# Nanobody recognition of a strand edge and an acidic helix on an anti-sigma factor antagonist

An exposed β-strand edge offers backbone hydrogen bonds, but only to a partner that matches its geometry. An acidic helix beside it adds the problem of reaching nonpolar surface without burying carboxylates unpaired. This site on an anti-sigma factor antagonist from Mycobacteriaceae presented both. All structures and binding outcomes described here were computed, not measured.

Target sequence: MKLTLSVHSSAHAARVRVVGDLDYGTAGLLVDTVSELLRDKGTLRDLHLDFTELAFCDSAGLSSLVRIHQRASAAGMHLHLDHRTPQLDRVLNITGLLEFLTTRPSAQESAESGASAESGESDIG

Starting nanobody: QVQLQESGGGLVQAGGSLRLSCAASGHTSSDYNMGWFRQAPGKEREFVGAIASSVRLTSYADSVKDRFTISRDNAKNTVYLEMNNLKPEDTAVYYCAAKDERYSGILSQERYDYWGQGTQVTVSS

Co-folded model of the target and the binder:
Amino acid sequence: MKLTLSVHSSAHAARVRVVGDLDYGTAGLLVDTVSELLRDKGTLRDLHLDFTELAFCDSAGLSSLVRIHQRASAAGMHLHLDHRTPQLDRVLNITGLLEFLTTRPSAQESAESGASAESGESDIG
Amino acid sequence: QVQLQESGGGLVQAGGSLRLSCAASGHTSSDYNMGWFRQAPGKEREFVGAIASSVRLTSYADSVKDRFTISRDNAKNTVYLEMNNLKPEDTAVYYCAAKDERYSGILSQERYDYWGQGTQVTVSS
């Protein structure tokens, strides 16, 4: 299945509508698109990935979201995973990635119990 | 070596719709990113939106968000701009443009080397 992306950006935010399958064969399009946004729009503070029409996401798709989060964080941006499907939510919860991928850097200072504590040392205030 | 001709402009009342077409000739592939730009009297030309050669990536200016849609029919070498809910502020000469994706980023608004002559769109209140 194909992947189609539609980009809308403003002064401080970009929204990428993700349509179709996010998998090994298509993840590169999403990563490349986000990387180009980061280069061209240095004032962005928020990056929204809109999954309203996401049909499928495999492990390569998840890996691409981790890479996108890393690049957005390095650029000082907050990543938002909007309108996640129930299937995507389930996979993100099982892998322990949901909070990690959607938490602002400063919000990770107070690591909590549950499935994730990977940012504990950044709690020192 | 790419020739572009816009059509479909005219007078329309606010709230109305209009579809512009851009016929391309002189190239044999869909290697070109196709964009729409507009220039209102007394203002600088501004980006409206673009569609990649693969048709899998579109981008839009925030001012036309959710009102304009770009599509392309590679069999006809034609790109379309569907404009809905038109406002007097949309009054401008609309230009079709093309750039070679091999030499510039897909989302960049620079390096559009080929331009049509433009078509007038006038939105009355």

Numbering is sequential along each chain and follows no antibody scheme. In the starting model, binder R56 and T58 in CDR2 and framework Y60 paired their backbones with the target strand at L5 and V7. In CDR3, binder I106 and L107 met the target helix at E36. Each variant was made from the best design so far, termed the incumbent, and compared with it.

## CDR2 and the strand edge

V55G/E101A versus the starting design gave weaker predicted binding. Binder V55 in CDR2 had only grazed target T4, and glycine kept no steady contact; CDR3 position 101 had none in either form. Nearby, binder T58 lost its hydrogen bond to target S6, while binder Y60 came to rest against that serine. Glycine may have loosened CDR2, but the two mutations were not separated.

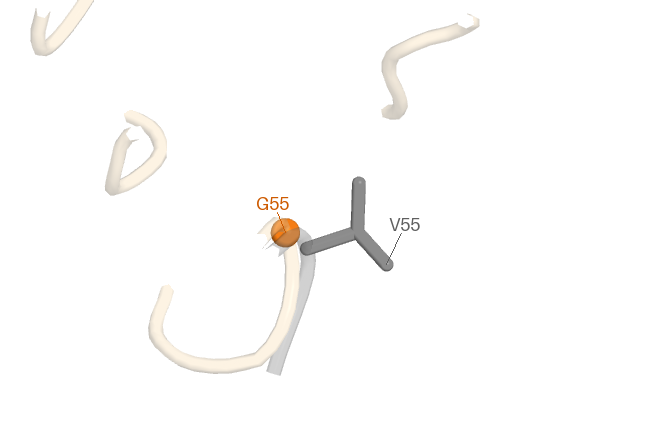
Binder V55G, with no target residue near enough to draw; close-ups show old side chains in gray, new ones in orange and target residues in blue. Dashes in these pictures mark polar contacts in a single prediction; only those that persist from model to model count as bonds in the text.

The L57F/T58S form was predicted to perform far worse against the target than the incumbent. Binder L57 had lain against target L5, while T58 paired with the backbone of target L5 and V7 and hydrogen-bonded to S6. No reliable binding pose emerged, so new contacts could not be assigned. Phenylalanine may have crowded the strand, and serine favors β-structure less than threonine does.

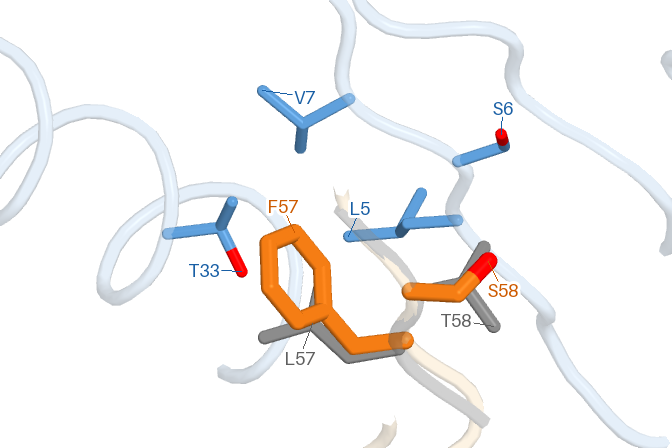
Binder L57F/T58S laid onto the incumbent's pose, with target L5, S6, V7 and T33.

Next to the incumbent, R56F/S108K was modelled as binding far worse, with no dependable placement. Binder R56 had paired with the backbone of target L5 and leaned on target K2 despite their like charges; binder S108 in CDR3 had brushed target E36 and D40. Removing one positive charge near a lysine and adding another near two acids would ordinarily seem favorable, so simple charge matching did not explain the result.

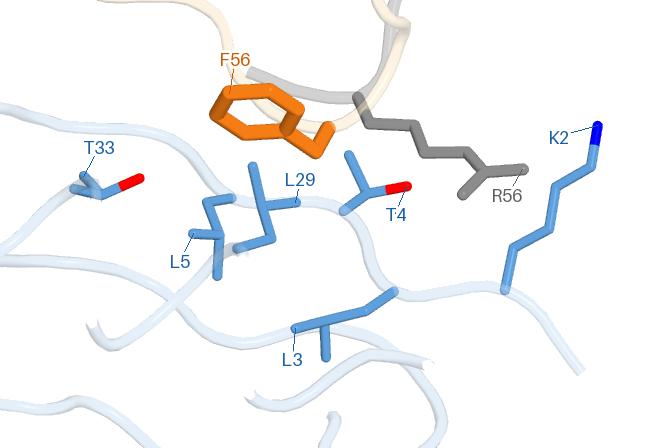
Binder R56F laid onto the incumbent's pose, near target K2, L5, L29 and T33.

## CDR3 on the helix and binder position 59

Introducing S59P/L107I greatly decreased predicted affinity and left the complex unresolved. Binder S59 in CDR2 had lightly touched target V7, whereas L107 packed against target V7, E36 and L37, bridging strand and helix. Proline could have distorted the paired backbone, and β-branched isoleucine might have fitted that junction less well than leucine.

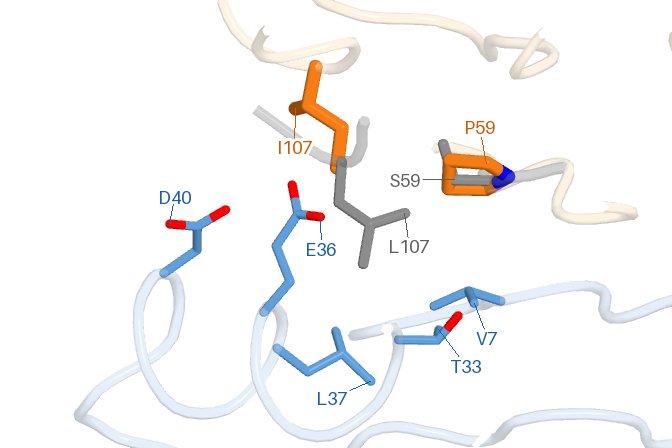
Binder S59P/L107I laid onto the incumbent's pose, with target V7, E36 and L37.

The Y103R/S108R mutant looked like a large step backward in the prediction, which found no convincing pose. Binder Y103 had made no steady target contact, and S108 only skimmed target E36 and D40. Again a cation near these acids brought no evident benefit, although losing the tyrosine might independently have altered the shape of CDR3.

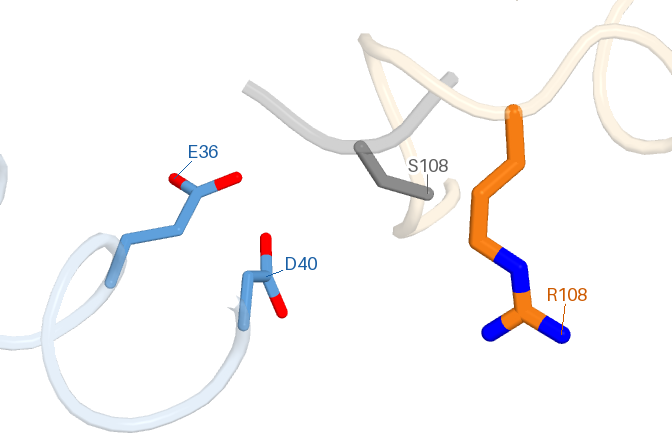
Binder S108R laid onto the incumbent's pose, beside target E36 and D40.

The S59K/L107I variant was dropped, with far worse predicted binding and no trustworthy pose. It altered the same light contact with target V7 and the same bridging leucine as S59P/L107I, but without proline. This cast suspicion on the shared isoleucine, though L107I was not tested alone.

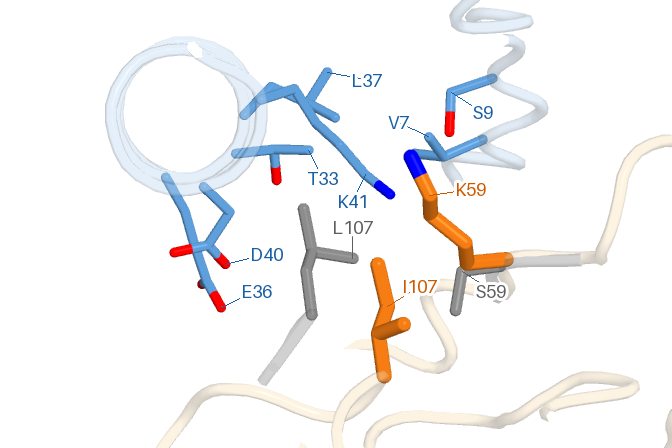
Binder S59K/L107I laid onto the incumbent's pose, with target V7, S9, E36 and L37.

I106F/L107F versus the incumbent gave stronger predicted binding, and both mutations were carried forward. Binder F106 retained the backbone hydrogen bond to target E36. Binder F107 kept leucine's packing against target V7, E36 and L37 and extended it to T33 and D40, while its backbone hydrogen bond moved from E36 to D40. A broad ring plausibly covered the junction more fully, including the methylene groups of the acidic residues, although a contribution from F106 could not be excluded.

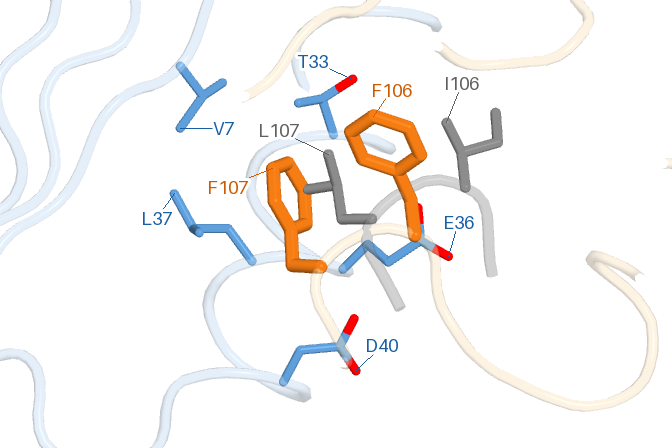
Binder I106F/L107F with target V7, T33, E36, L37 and D40.

Against the target, the S59G/F107W form was predicted to perform better than the incumbent and replaced it, giving a binder with G59, F106 and W107. Like serine, G59 only grazed target V7. W107 packed against target V7, E36, L37 and D40 and kept the backbone bond to D40, but gave up the T33 contact. Elsewhere, binder Y60 and D62 gained backbone pairing with target S9 and binder S104 settled against target E36, while binder T58 lost its bond to target S6. The longer strand pairing may have underlain the gain, and either mutation could have enabled it.

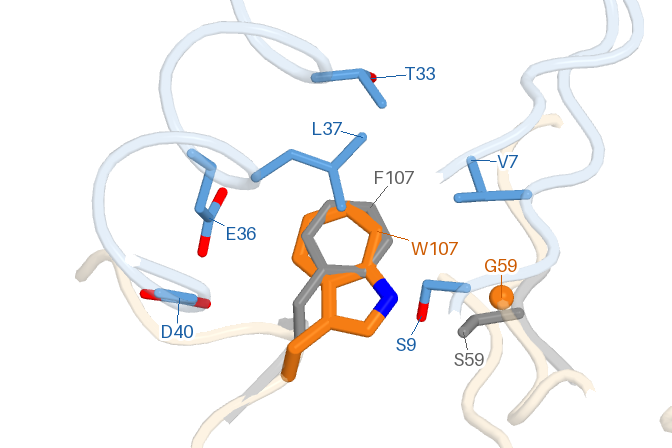
Binder S59G/F107W with target V7, S9, E36, L37 and D40.

Next to this incumbent, G59S/S104L was computed to bind far worse and could not be placed reliably. The small, polar binder S104 had rested on target E36, where leucine might have crowded the carboxylate. Serine at binder position 59, near target V7, had been tolerated earlier, but not tested alongside W107.

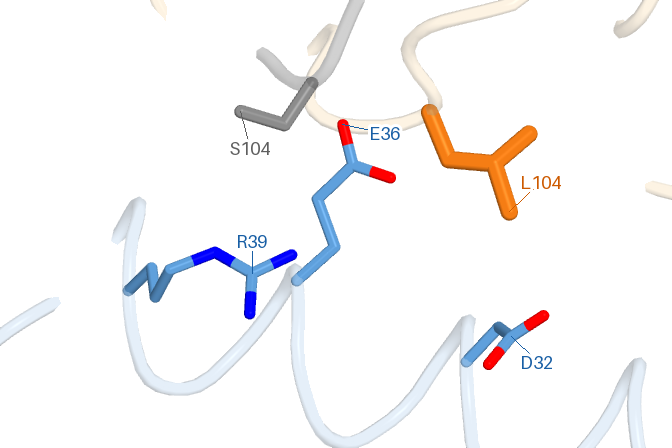
Binder S104L laid onto the incumbent's pose, with target D32, E36 and R39.

Introducing G59S/W107T sharply decreased expected affinity, and no credible complex was obtained. Threonine was probably too short to span target V7 and L37 as the binder's indole had. The effect of restoring serine beside the target strand remained entangled with that loss.

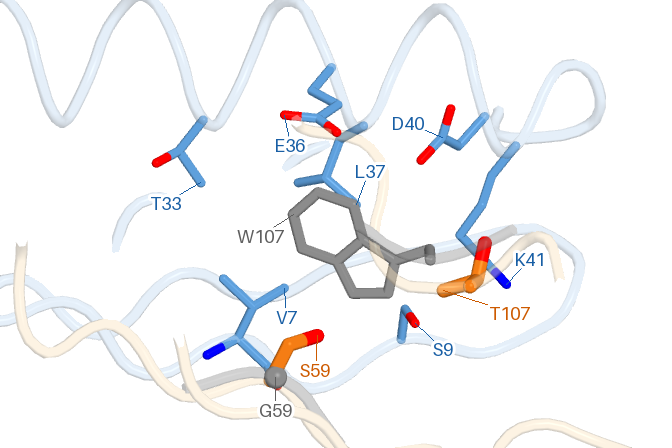
Binder G59S/W107T laid onto the incumbent's pose, with target V7, E36, L37 and D40.

## The CDR3 turn and the flanking strand contacts

The G105L/F106P mutant appeared to be a major setback for modelled binding. Binder G105 had made a backbone hydrogen bond to target E36, and F106 had made them to E36 and D40. Afterwards L105 merely packed against E36, and P106 had no steady contact. Proline lacks an amide hydrogen to donate, and leucine disfavors conformations open to glycine, so either could have disrupted the loop's hold on the acids.

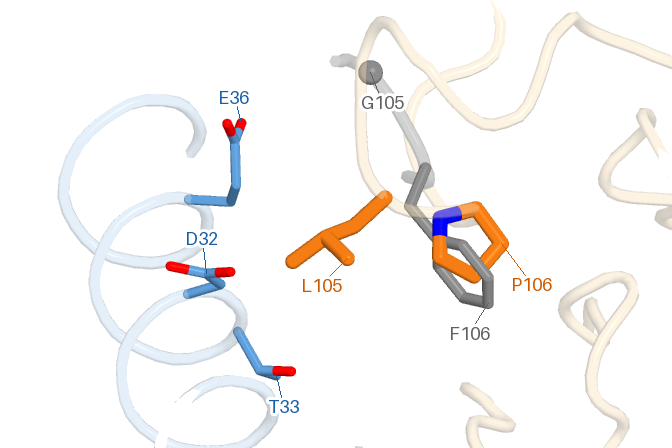
Binder G105L/F106P, with the incumbent laid onto the new pose, near target D32, T33 and E36.

The R56E/L57I variant was discarded, as predicted binding was far worse and its pose uncertain. Binder R56 had lain along target K2, and L57 against target L5 and T33. Glutamate offered a complementary charge to K2, but any benefit may have been outweighed by losing arginine's packing or by changing the branching at position 57.

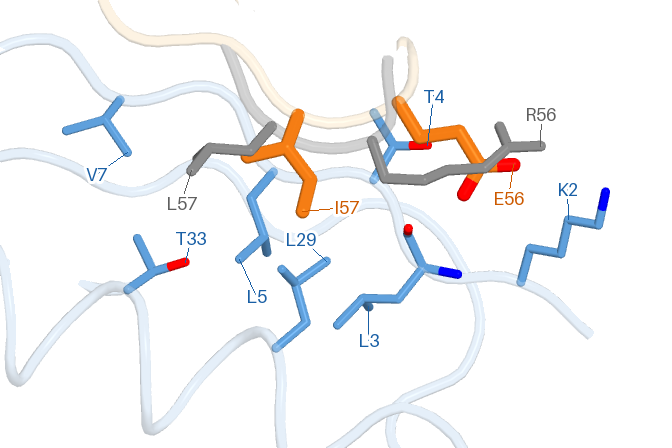
Binder R56E/L57I laid onto the incumbent's pose, with target K2, L5 and T33.

S104T/F106I versus the incumbent gave far weaker predicted binding. Binder T104 stayed against target E36 and added a hydrogen bond to target R39; binder R111 gained a salt bridge to target D40, and binder D62 packed against target S9. However, I106 only brushed E36 and D40 where F106 had made backbone hydrogen bonds, and binder W107 lost its backbone bond to D40. The new contacts apparently could not replace this main-chain anchoring.

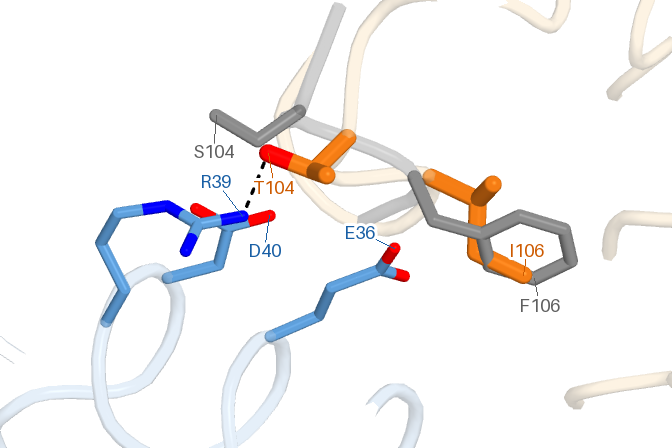
Binder S104T/F106I with target E36, R39 and D40.

The G59P/S108Y form performed far worse than the incumbent in the prediction, with no well-defined binding mode. In the incumbent, binder S108 hydrogen-bonded to target D40, a geometry that the much longer tyrosine was unlikely to reproduce. Proline, replacing the glycine next to target V7, may also have strained the binder's strand.

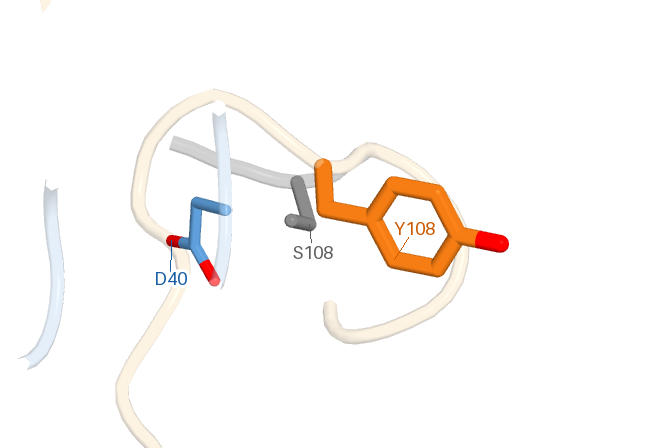
Binder S108Y laid onto the incumbent's pose, beside target D40.

Relative to the incumbent, R56K/W107Y was predicted to bind far worse, and its contacts could not be assigned with confidence. Lysine preserved the charge beside target K2, and tyrosine preserved a ring where tryptophan had covered target V7 and L37. Conserving residue class was therefore insufficient. The phenolic hydroxyl may have suited that nonpolar patch poorly, or arginine's shape may have mattered.

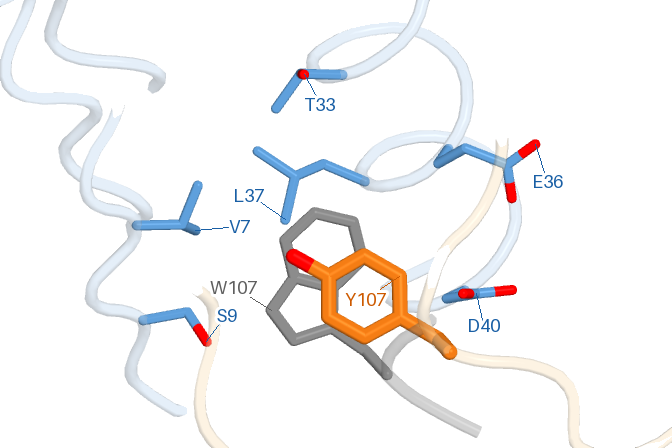
Binder W107Y with target V7, T33, E36, L37 and D40.

Introducing R56G/G59S greatly reduced computed affinity and yielded no reliable pose. Glycine removed the side chain that had lain on target K2 and may have loosened the backbone paired with target L5. As in the other G59S variants, the reversion near target V7 could have shared responsibility.

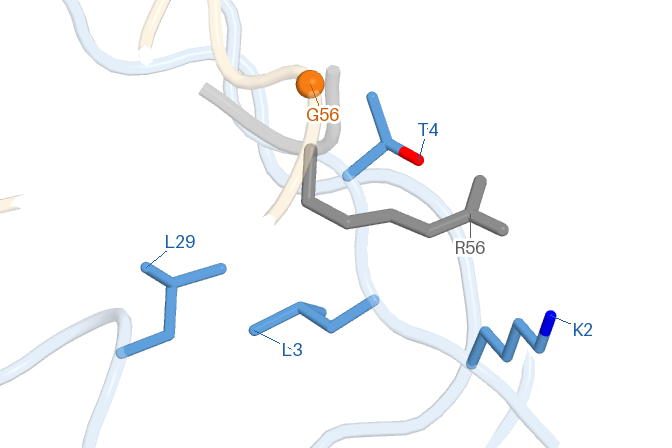
Binder R56G laid onto the incumbent's pose, with target K2, L3, T4 and L29.

The S104P/W107I mutant looked like a substantial step backward in predicted binding. Binder position 104 shifted its packing from target E36 to R39. I107 kept the backbone bond to target D40 but lost all of tryptophan's packing, and binder F106 lost its bond to E36. A new hydrogen bond from binder S108 to the D40 backbone did not compensate, consistent with a need for side-chain coverage at position 107.

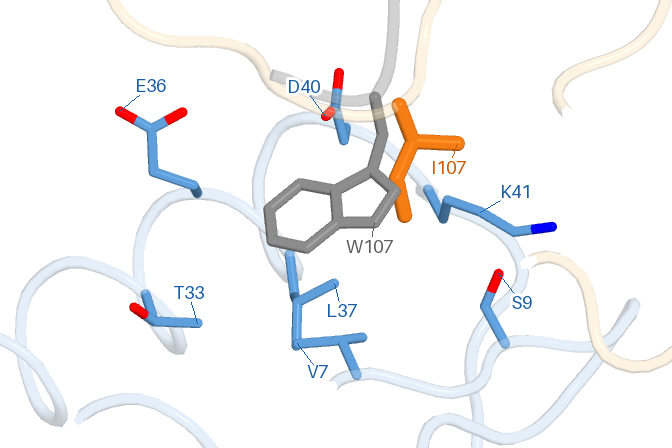
Binder W107I with target V7, T33, E36, L37 and D40.

## The assembled interface

The best design overall carried S59G/I106F/L107W relative to the start. Its predicted binding was far better than that of the starting nanobody, and its interface was modelled with confidence.

Final nanobody: QVQLQESGGGLVQAGGSLRLSCAASGHTSSDYNMGWFRQAPGKEREFVGAIASSVRLTGYADSVKDRFTISRDNAKNTVYLEMNNLKPEDTAVYYCAAKDERYSGFWSQERYDYWGQGTQVTVSS

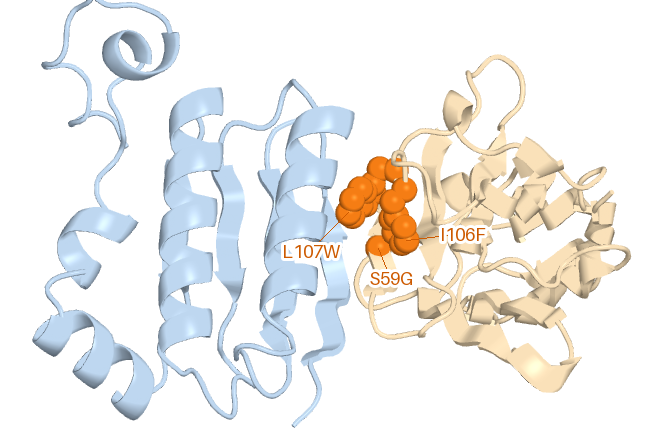
The final complex, with the target in pale blue, the binder in pale orange and side chains that differ from the start as orange spheres.

Along the target strand, the predictions favored backbone pairing from binder R56, T58, Y60 and D62 to target L5, V7 and S9, with leucine packing at position 57 and glycine at 59. At the helix, they favored a large, mostly nonpolar aromatic at binder position 107, phenylalanine or tryptophan, bridging target V7 and L37. Around it, they favored small residues at 104 and 105, phenylalanine at 106 and serine at 108, in a loop that met target E36 and D40 chiefly through backbone hydrogen bonds.

The predictions disfavored binders with proline in either contact segment, β-branched residues or tyrosine at 107, larger residues at 104, 105 or 108, or replacements of R56, even when charge matching seemed to improve. Because every variant combined two mutations, these preferences for individual positions remain inferences.